Researcher: The target is a DUF3562 domain-containing protein from Microbacteriaceae, possibly just one domain of it.

Target sequence: MDSKQEKNAVDDVVRRLEVRYADLPTGRVKSVVTECHGSLSDKPIRDFIPVLVEHAARSQLRAERDAAPFEAPHAA

Starting nanobody: EVQLVESGGGTVQPGGSLRLSCEVSGTSINILFMGWDRQAPGKQRELVATILSDGILLYADSVKGRFAISRDKDKNTVYLEMNNLKPEDTAVYYCDVAYLYRGGYRTFYSWGQGTQVTVSS

Computed backbone of the complex, before any changes:
């Protein structure tokens, strides 16, 4: 997979996750996906990067919800 | 921080089998995926297999049907069962892991130092 194909696939990840996490502030999903993509820059084999980025970003967004010190509709 | 402890490498005859193990030490982490790469001398590093925390399995075409990745759900341990080994499978096998710290929000990626697998008659 070349870097252009990888970038396009990661952009599709952003779009899919924006639908799934539509309740988050604009740009938050893209920020998380971009960070996960960067964190995997040291992985030498890139063939599955979009799949791994999507999995990692979903897991991170879920973890942020669970650990958030402020949840707007809930009291801690 | 995590430590990756790889084991199960060694020398085996063609047609033999080995089982690699990789234990990730770290009770304050959530595993996102674990897997194996390999590199033979003078060759490019190549992916062997990856298992995602939701159970999705990813394999390179070169190992489908001969290798099986699995994970102990009660531990942070991944296995690679390698069957019908051939001289071409001779390589250093590296375990890798992506994870989150509990209470943290950032994904981390690490790999081990590798374990040698040698297939020779």
């Amino acid at each position: 997979m070349d870097s252009k194909q990888e970038k396009n696939a990661v952009d599709d990840v952003v779009r899919r996750l924006e639908v799934r996490y539509a309740d988050l502030p604009t740009g938050r999903v893209k920020s998380v996906v971009t960070e996960c993509h960067g964190s995997l820059s040291d992985k030498p084999i890139r063939d599955f990067i979009p799949v791994l980025v999507e999995h990692a970003a979903r897991s991170q967004l879920r973890a942020e919800r669970d650990a958030a010190p402020f949840e707007a509709p809930h009291a801690a | 921080e995590v430590q990756l402890v790889e084991s199960g490498g060694g020398t085996v005859q063609p047609g033999g089998s080995l089982r690699l193990s990789c234990e990730v030490s770290g009770t304050s982490i959530n595993i996102l995926f674990m897997g194996w790469d390999r590199q033979a001398p003078g060759k490019q590093r190549e992916l062997v297999a990856t298992i995602l925390s939701d159970g999705i399995l990813l394999y390179a075409d070169s190992v489908k049907g001969r290798f099986a990745i699995s994970r102990d759900k009660d531990k942070n341990t991944v296995y690679l069962e390698m069957n019908n080994l051939k001289p071409e499978d001779t390589a250093v096998y590296y375990c890798d892991v992506a994870y989150l710290y509990r209470g943290g929000y950032r994904t981390f990626y690490s790999w081990g130092q590798g374990t040698q697998v040698t297939v020779s008659s």

Numbering is sequential along each chain, with no antibody scheme. How does the nanobody sit?

Modeller: All structures and binding verdicts here come from computation, not experiment. The nanobody covers a helical face and a loop. Its F33 meets target L40 and L52, while CDR2 lies against target F48 and H55. Framework R45 and L47 contact the loop around target I45, and binder D37 and D96 form salt bridges with target K43. CDR3 reaches from target E35 to D42 and across to Q60. Each step is compared with the incumbent, the best design so far.

Researcher: Is Y105N, in CDR3, predicted to be good or bad for binding?

Modeller: Neither, so the incumbent stays. Asparagine loses the ring's contact with target E64 and A67 but keeps the backbone hydrogen bond to Q60, and binder T107 gains one to target E35. The ring seems dispensable.

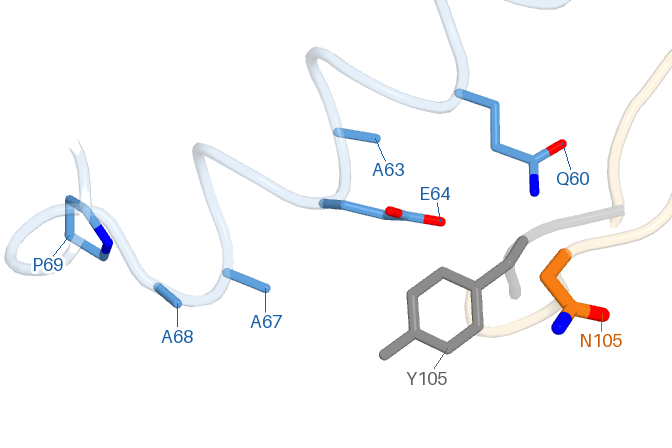
Y105N near target Q60, E64 and A67, with the old side chain gray, the new one orange and target residues blue. Here and below, any dashes link polar atoms that lie close in one sampled model; a bond that most other predictions lack is treated as absent in the text.

Researcher: Does R106L, next door, give a stronger or weaker predicted binder?

Modeller: An equivalent one, and it isn't kept. Leucine still rests against target E35 but cannot form arginine's salt bridge, which suggests that charge pair adds little.

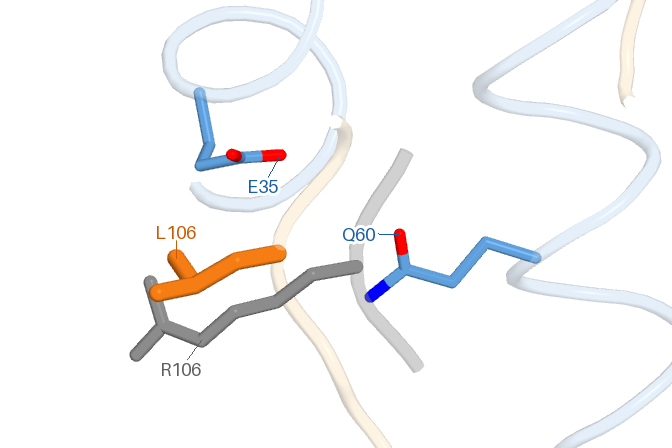
R106L with target E35 and Q60.

Researcher: Would you expect L52Q and D54H in CDR2, with Y109G in CDR3, to destabilise the complex?

Modeller: Yes, severely, and the model cannot place this variant reliably. In the incumbent, binder L52 and D54 flank target H55, while Y109 covers target L40, D42 and K43. Removing that ring could be costly, but the substitutions share the blame.

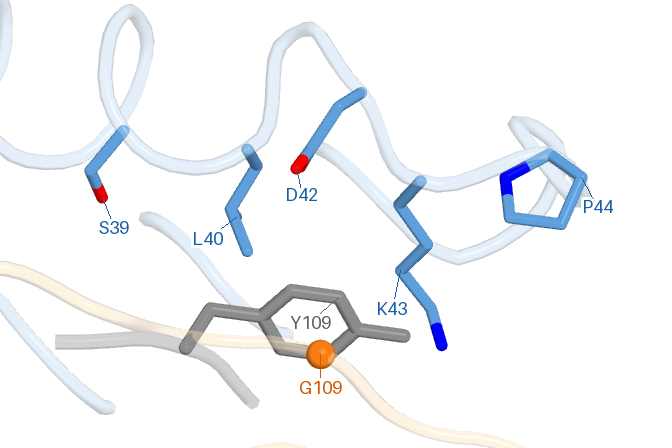
Y109G with target L40, D42 and K43.

Researcher: Is D96W, in CDR3, a predicted improvement?

Modeller: No, a step backward, with an uncertain pose. Aspartate pairs with target K43, whereas tryptophan is bulky and uncharged. Lost charge or crowding could be responsible.

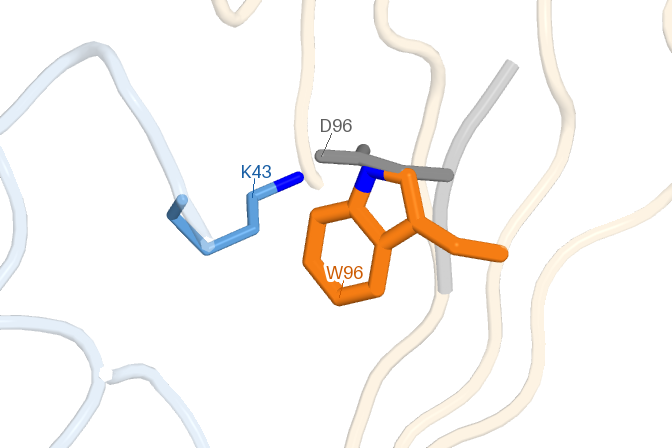
D96W beside target K43.

Researcher: Do D96V, Y105I and R106Y together make the modelled association less stable?

Modeller: Yes, and no dependable pose emerges. They remove the side chains that pair with target K43 and E35, and the ring beside E64. Since positions 105 and 106 tolerated other substitutions, I suspect D96V, though it isn't isolated.

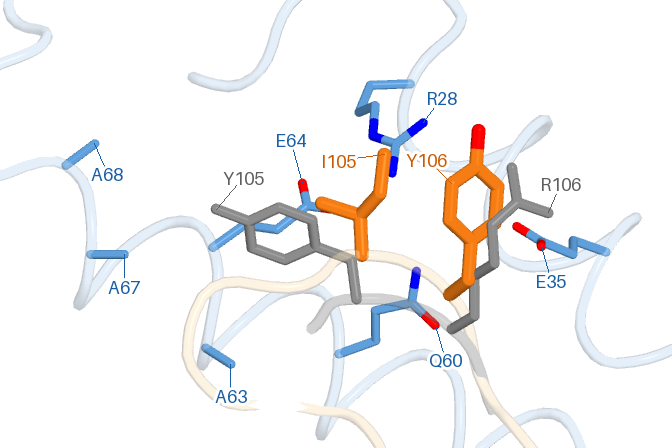
Y105I and R106Y near target E35, Q60 and E64.

Researcher: Is a variant with L52N, R106I and Y109I expected to outperform the incumbent?

Modeller: No, it underperforms, and its placement is unclear. The original residues touch target H55, E35 and the L40 to K43 stretch, respectively. A smaller polar residue at 52 or the missing ring at 109 might matter, but I can't separate them.

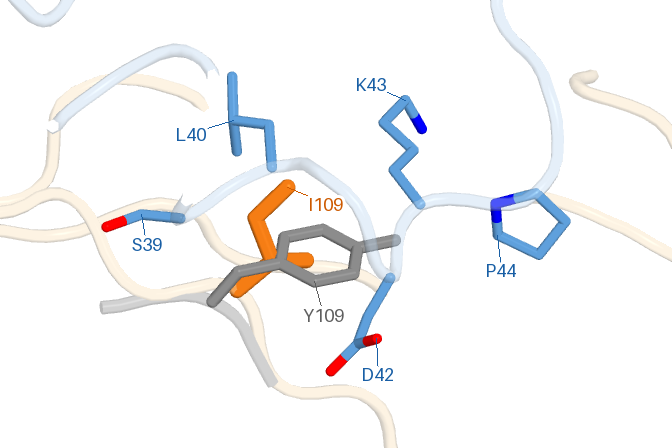
Y109I near target L40, D42 and K43, with the variant laid onto the earlier design's pose.

Researcher: Good or bad for predicted binding: A98G, L100R and Y105S, all in CDR3?

Modeller: Very good, and this becomes the incumbent. Arginine keeps leucine's contact with target Q60 and adds a hydrogen bond to the backbone of A56, which suits its long reach and polar tip. Glycine gives up alanine's faint touch on target L40. Serine only grazes target E35 and Q60, losing tyrosine's contacts, while binder T107 gains a backbone hydrogen bond to E35. This step alone can't assign the credit.

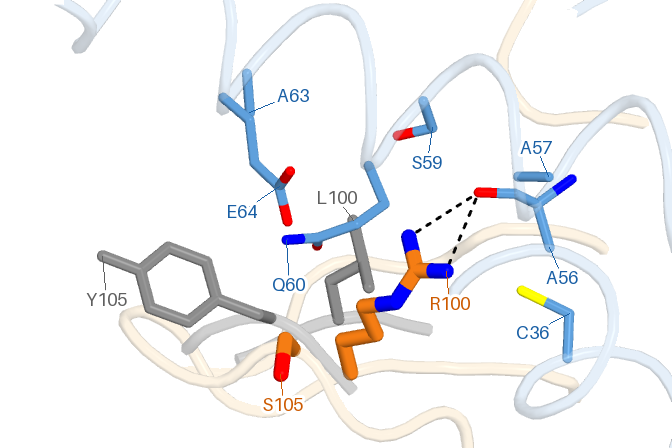
Y105S and L100R near target A56, Q60 and E64.

Researcher: Is R100G, made on that design, predicted to bind more strongly or more weakly?

Modeller: More weakly. Glycine loses both the hydrogen bond to target A56 and the contact with Q60. So arginine appears to contribute, although glycine may also loosen the loop.

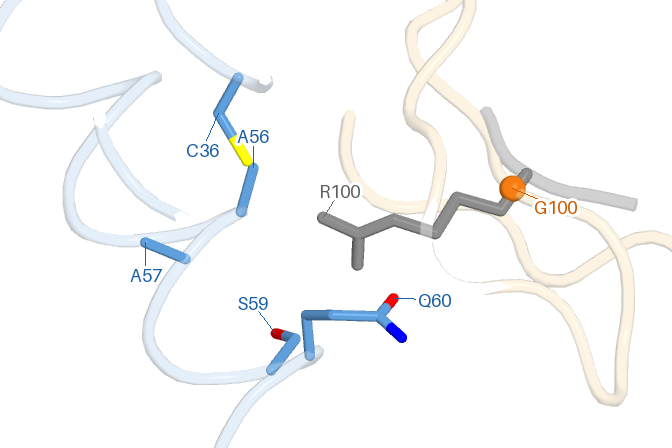
R100G with target A56 and Q60.

Researcher: Would you expect D54N and Y59F in CDR2, plus R100Y, to destabilise the complex?

Modeller: Yes, that's likely. Position 54 still meets target H55, and 59 still just brushes F48. Tyrosine at 100 finds no lasting contact, and binder T107 loses its bond to target E35. Losing arginine is a plausible cause, given R100G, but the other substitutions may contribute.

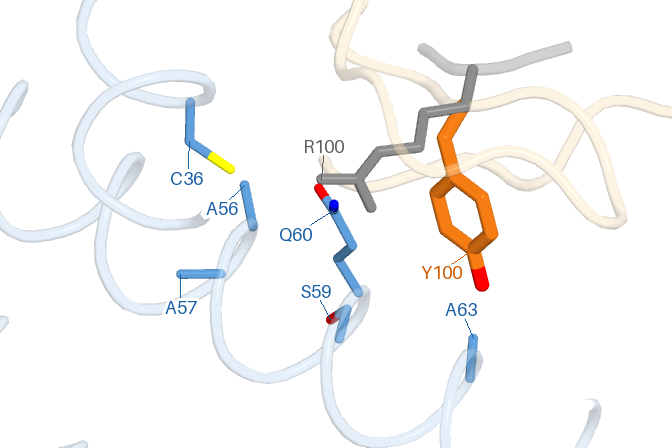
R100Y with target A56 and Q60.

Researcher: Does F33K, in CDR1, improve on the incumbent in the predictions?

Modeller: No, it is a large step backward, with no trustworthy pose. Phenylalanine lies against target L40 and L52. Lysine would bring a charge to that greasy patch, near target K43, which probably explains the loss.

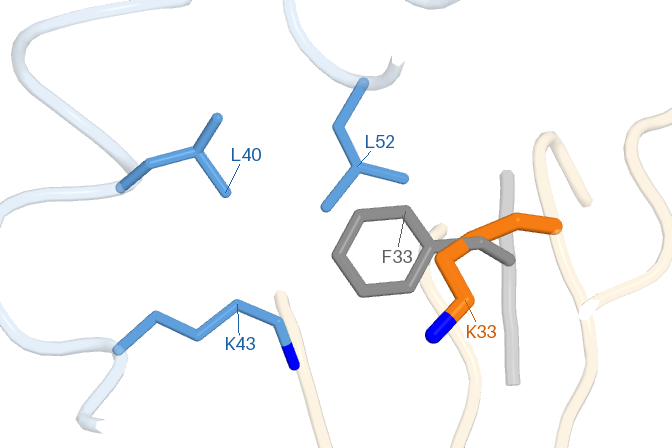
F33K with target L40, K43 and L52.

Researcher: Does Y109R make the predicted association less stable?

Modeller: Yes, much less. Arginine retains contact with target L40 and K43 and forms a salt bridge with D42, but its charge sits close to the positive K43. Binder T107 loses its backbone bond to target S39, and binder R45 leaves target I45, although binder L58 gains target V51. Repulsion and these losses seem to outweigh the new bridge.

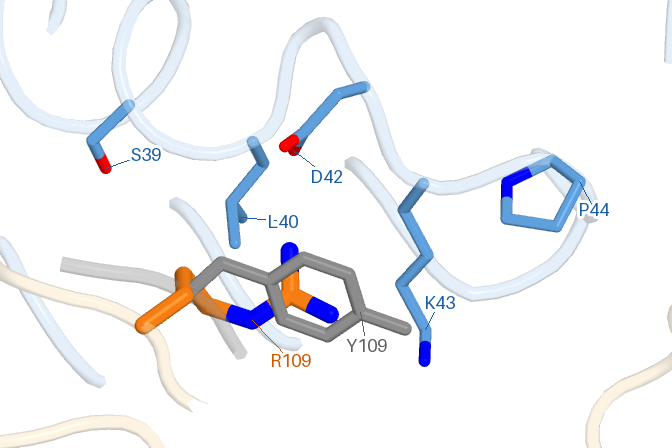
Y109R with target L40, D42 and K43.

Researcher: Should L52Q by itself outperform the incumbent?

Modeller: No, it is predicted to underperform. Glutamine keeps target H55 and adds target L52, while binder L58 and Y109 pick up target V51 and P44. The contacts don't explain the decline; perhaps a polar amide is costly to bury there.

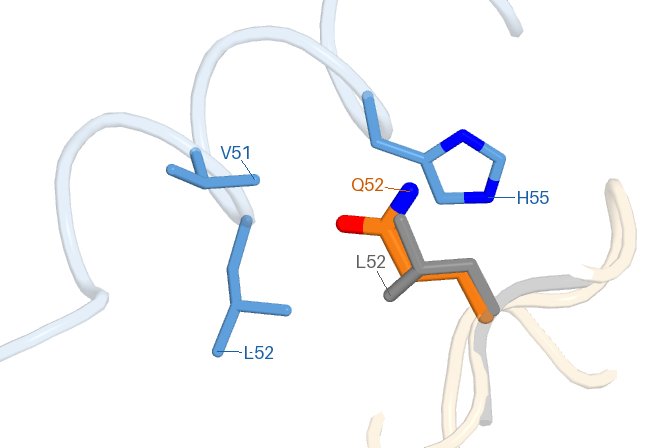
Binder L52Q with target V51, L52 and H55.

Researcher: Is L58I, in CDR2, good or bad for modelled binding?

Modeller: Good, and it is carried forward. Both isomers lie against target F48, so the contacts offer no explanation. Isoleucine's branching may fit the ring better or steady the binder's strand.

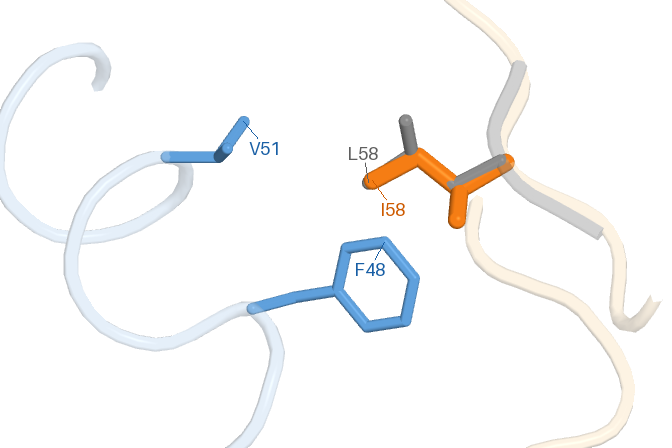
L58I with target F48 and V51.

Researcher: With T50L, also in CDR2, is the predicted binder stronger or weaker?

Modeller: Stronger, making it the new incumbent. Threonine scarcely reaches target L52, whereas leucine settles against both that residue and target F48. The binder's own L52 now meets target L52 too. A larger nonpolar side chain probably fills out this hydrophobic patch.

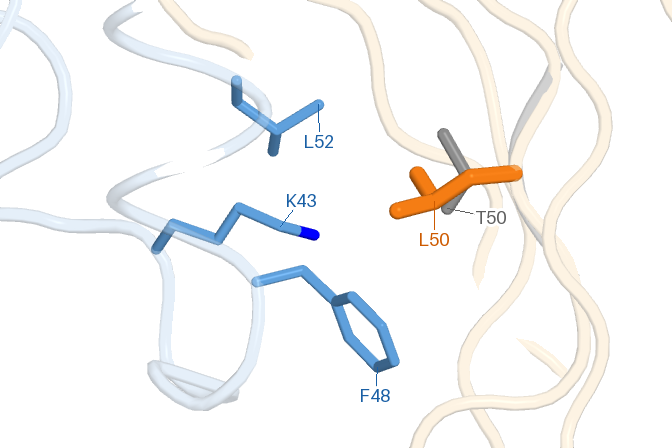
T50L with target F48 and L52.

Researcher: Would you expect F33Y to destabilise the complex?

Modeller: Yes, the predicted loss is large. Tyrosine keeps target L52 but loses L40. Binder L50 and L52 both come away from target L52, and binder T107 fits less closely against target S39, though binder D37 gains target I45. The added hydroxyl may be too polar or bulky for this site.

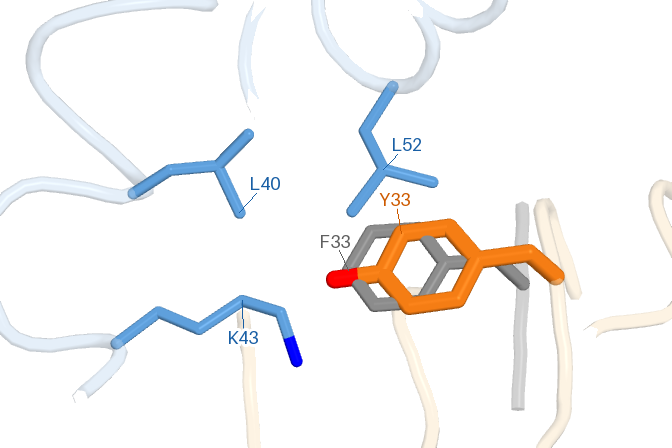
F33Y with target L40, K43 and L52.

Researcher: Is I58R a predicted improvement?

Modeller: No, it falls far behind. Arginine still touches target F48, and binder L47 and Y109 gain target I45 and P44, but binder L52 loses target L52. Those shifts hardly account for so large a drop; a charge at the hydrophobic patch may be the problem.

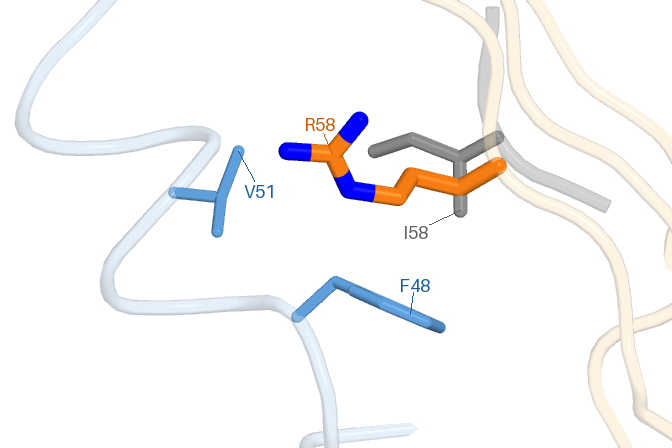
I58R with target F48 and V51.

Researcher: Which design is best overall?

Modeller: The one carrying T50L, L58I, A98G, L100R and Y105S. It has a confidently modelled interface and is predicted to bind far better than the start.

Final sequence: EVQLVESGGGTVQPGGSLRLSCEVSGTSINILFMGWDRQAPGKQRELVALILSDGILIYADSVKGRFAISRDKDKNTVYLEMNNLKPEDTAVYYCDVGYRYRGGSRTFYSWGQGTQVTVSS

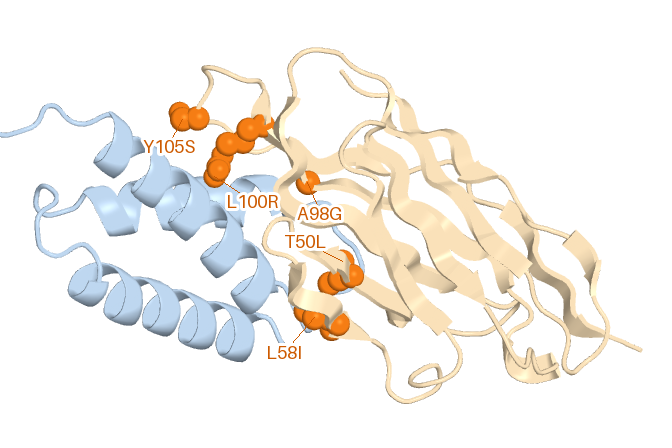
The whole final complex, with the target pale blue, the binder pale orange and side chains that differ from the start as orange spheres.

Researcher: What does this target want from a binder?

Modeller: The predictions favor nonpolar cover for target L40, F48 and L52, supplied by binder F33, L50, L52 and I58. They also favor aspartate at binder 96 opposite target K43, tyrosine at 109 across target L40, D42 and K43, and arginine at 100 reaching the backbone of target A56. Binder L32 and S53 hydrogen-bond to target H55, and binder T107 to target S39, though those positions are never varied. Binder positions 105 and 106 look more forgiving.

The predictions disfavor lysine or even tyrosine at binder 33, glutamine at 52, arginine at 58, tryptophan at 96, glycine at 100 and a positive charge at 109, beside target K43.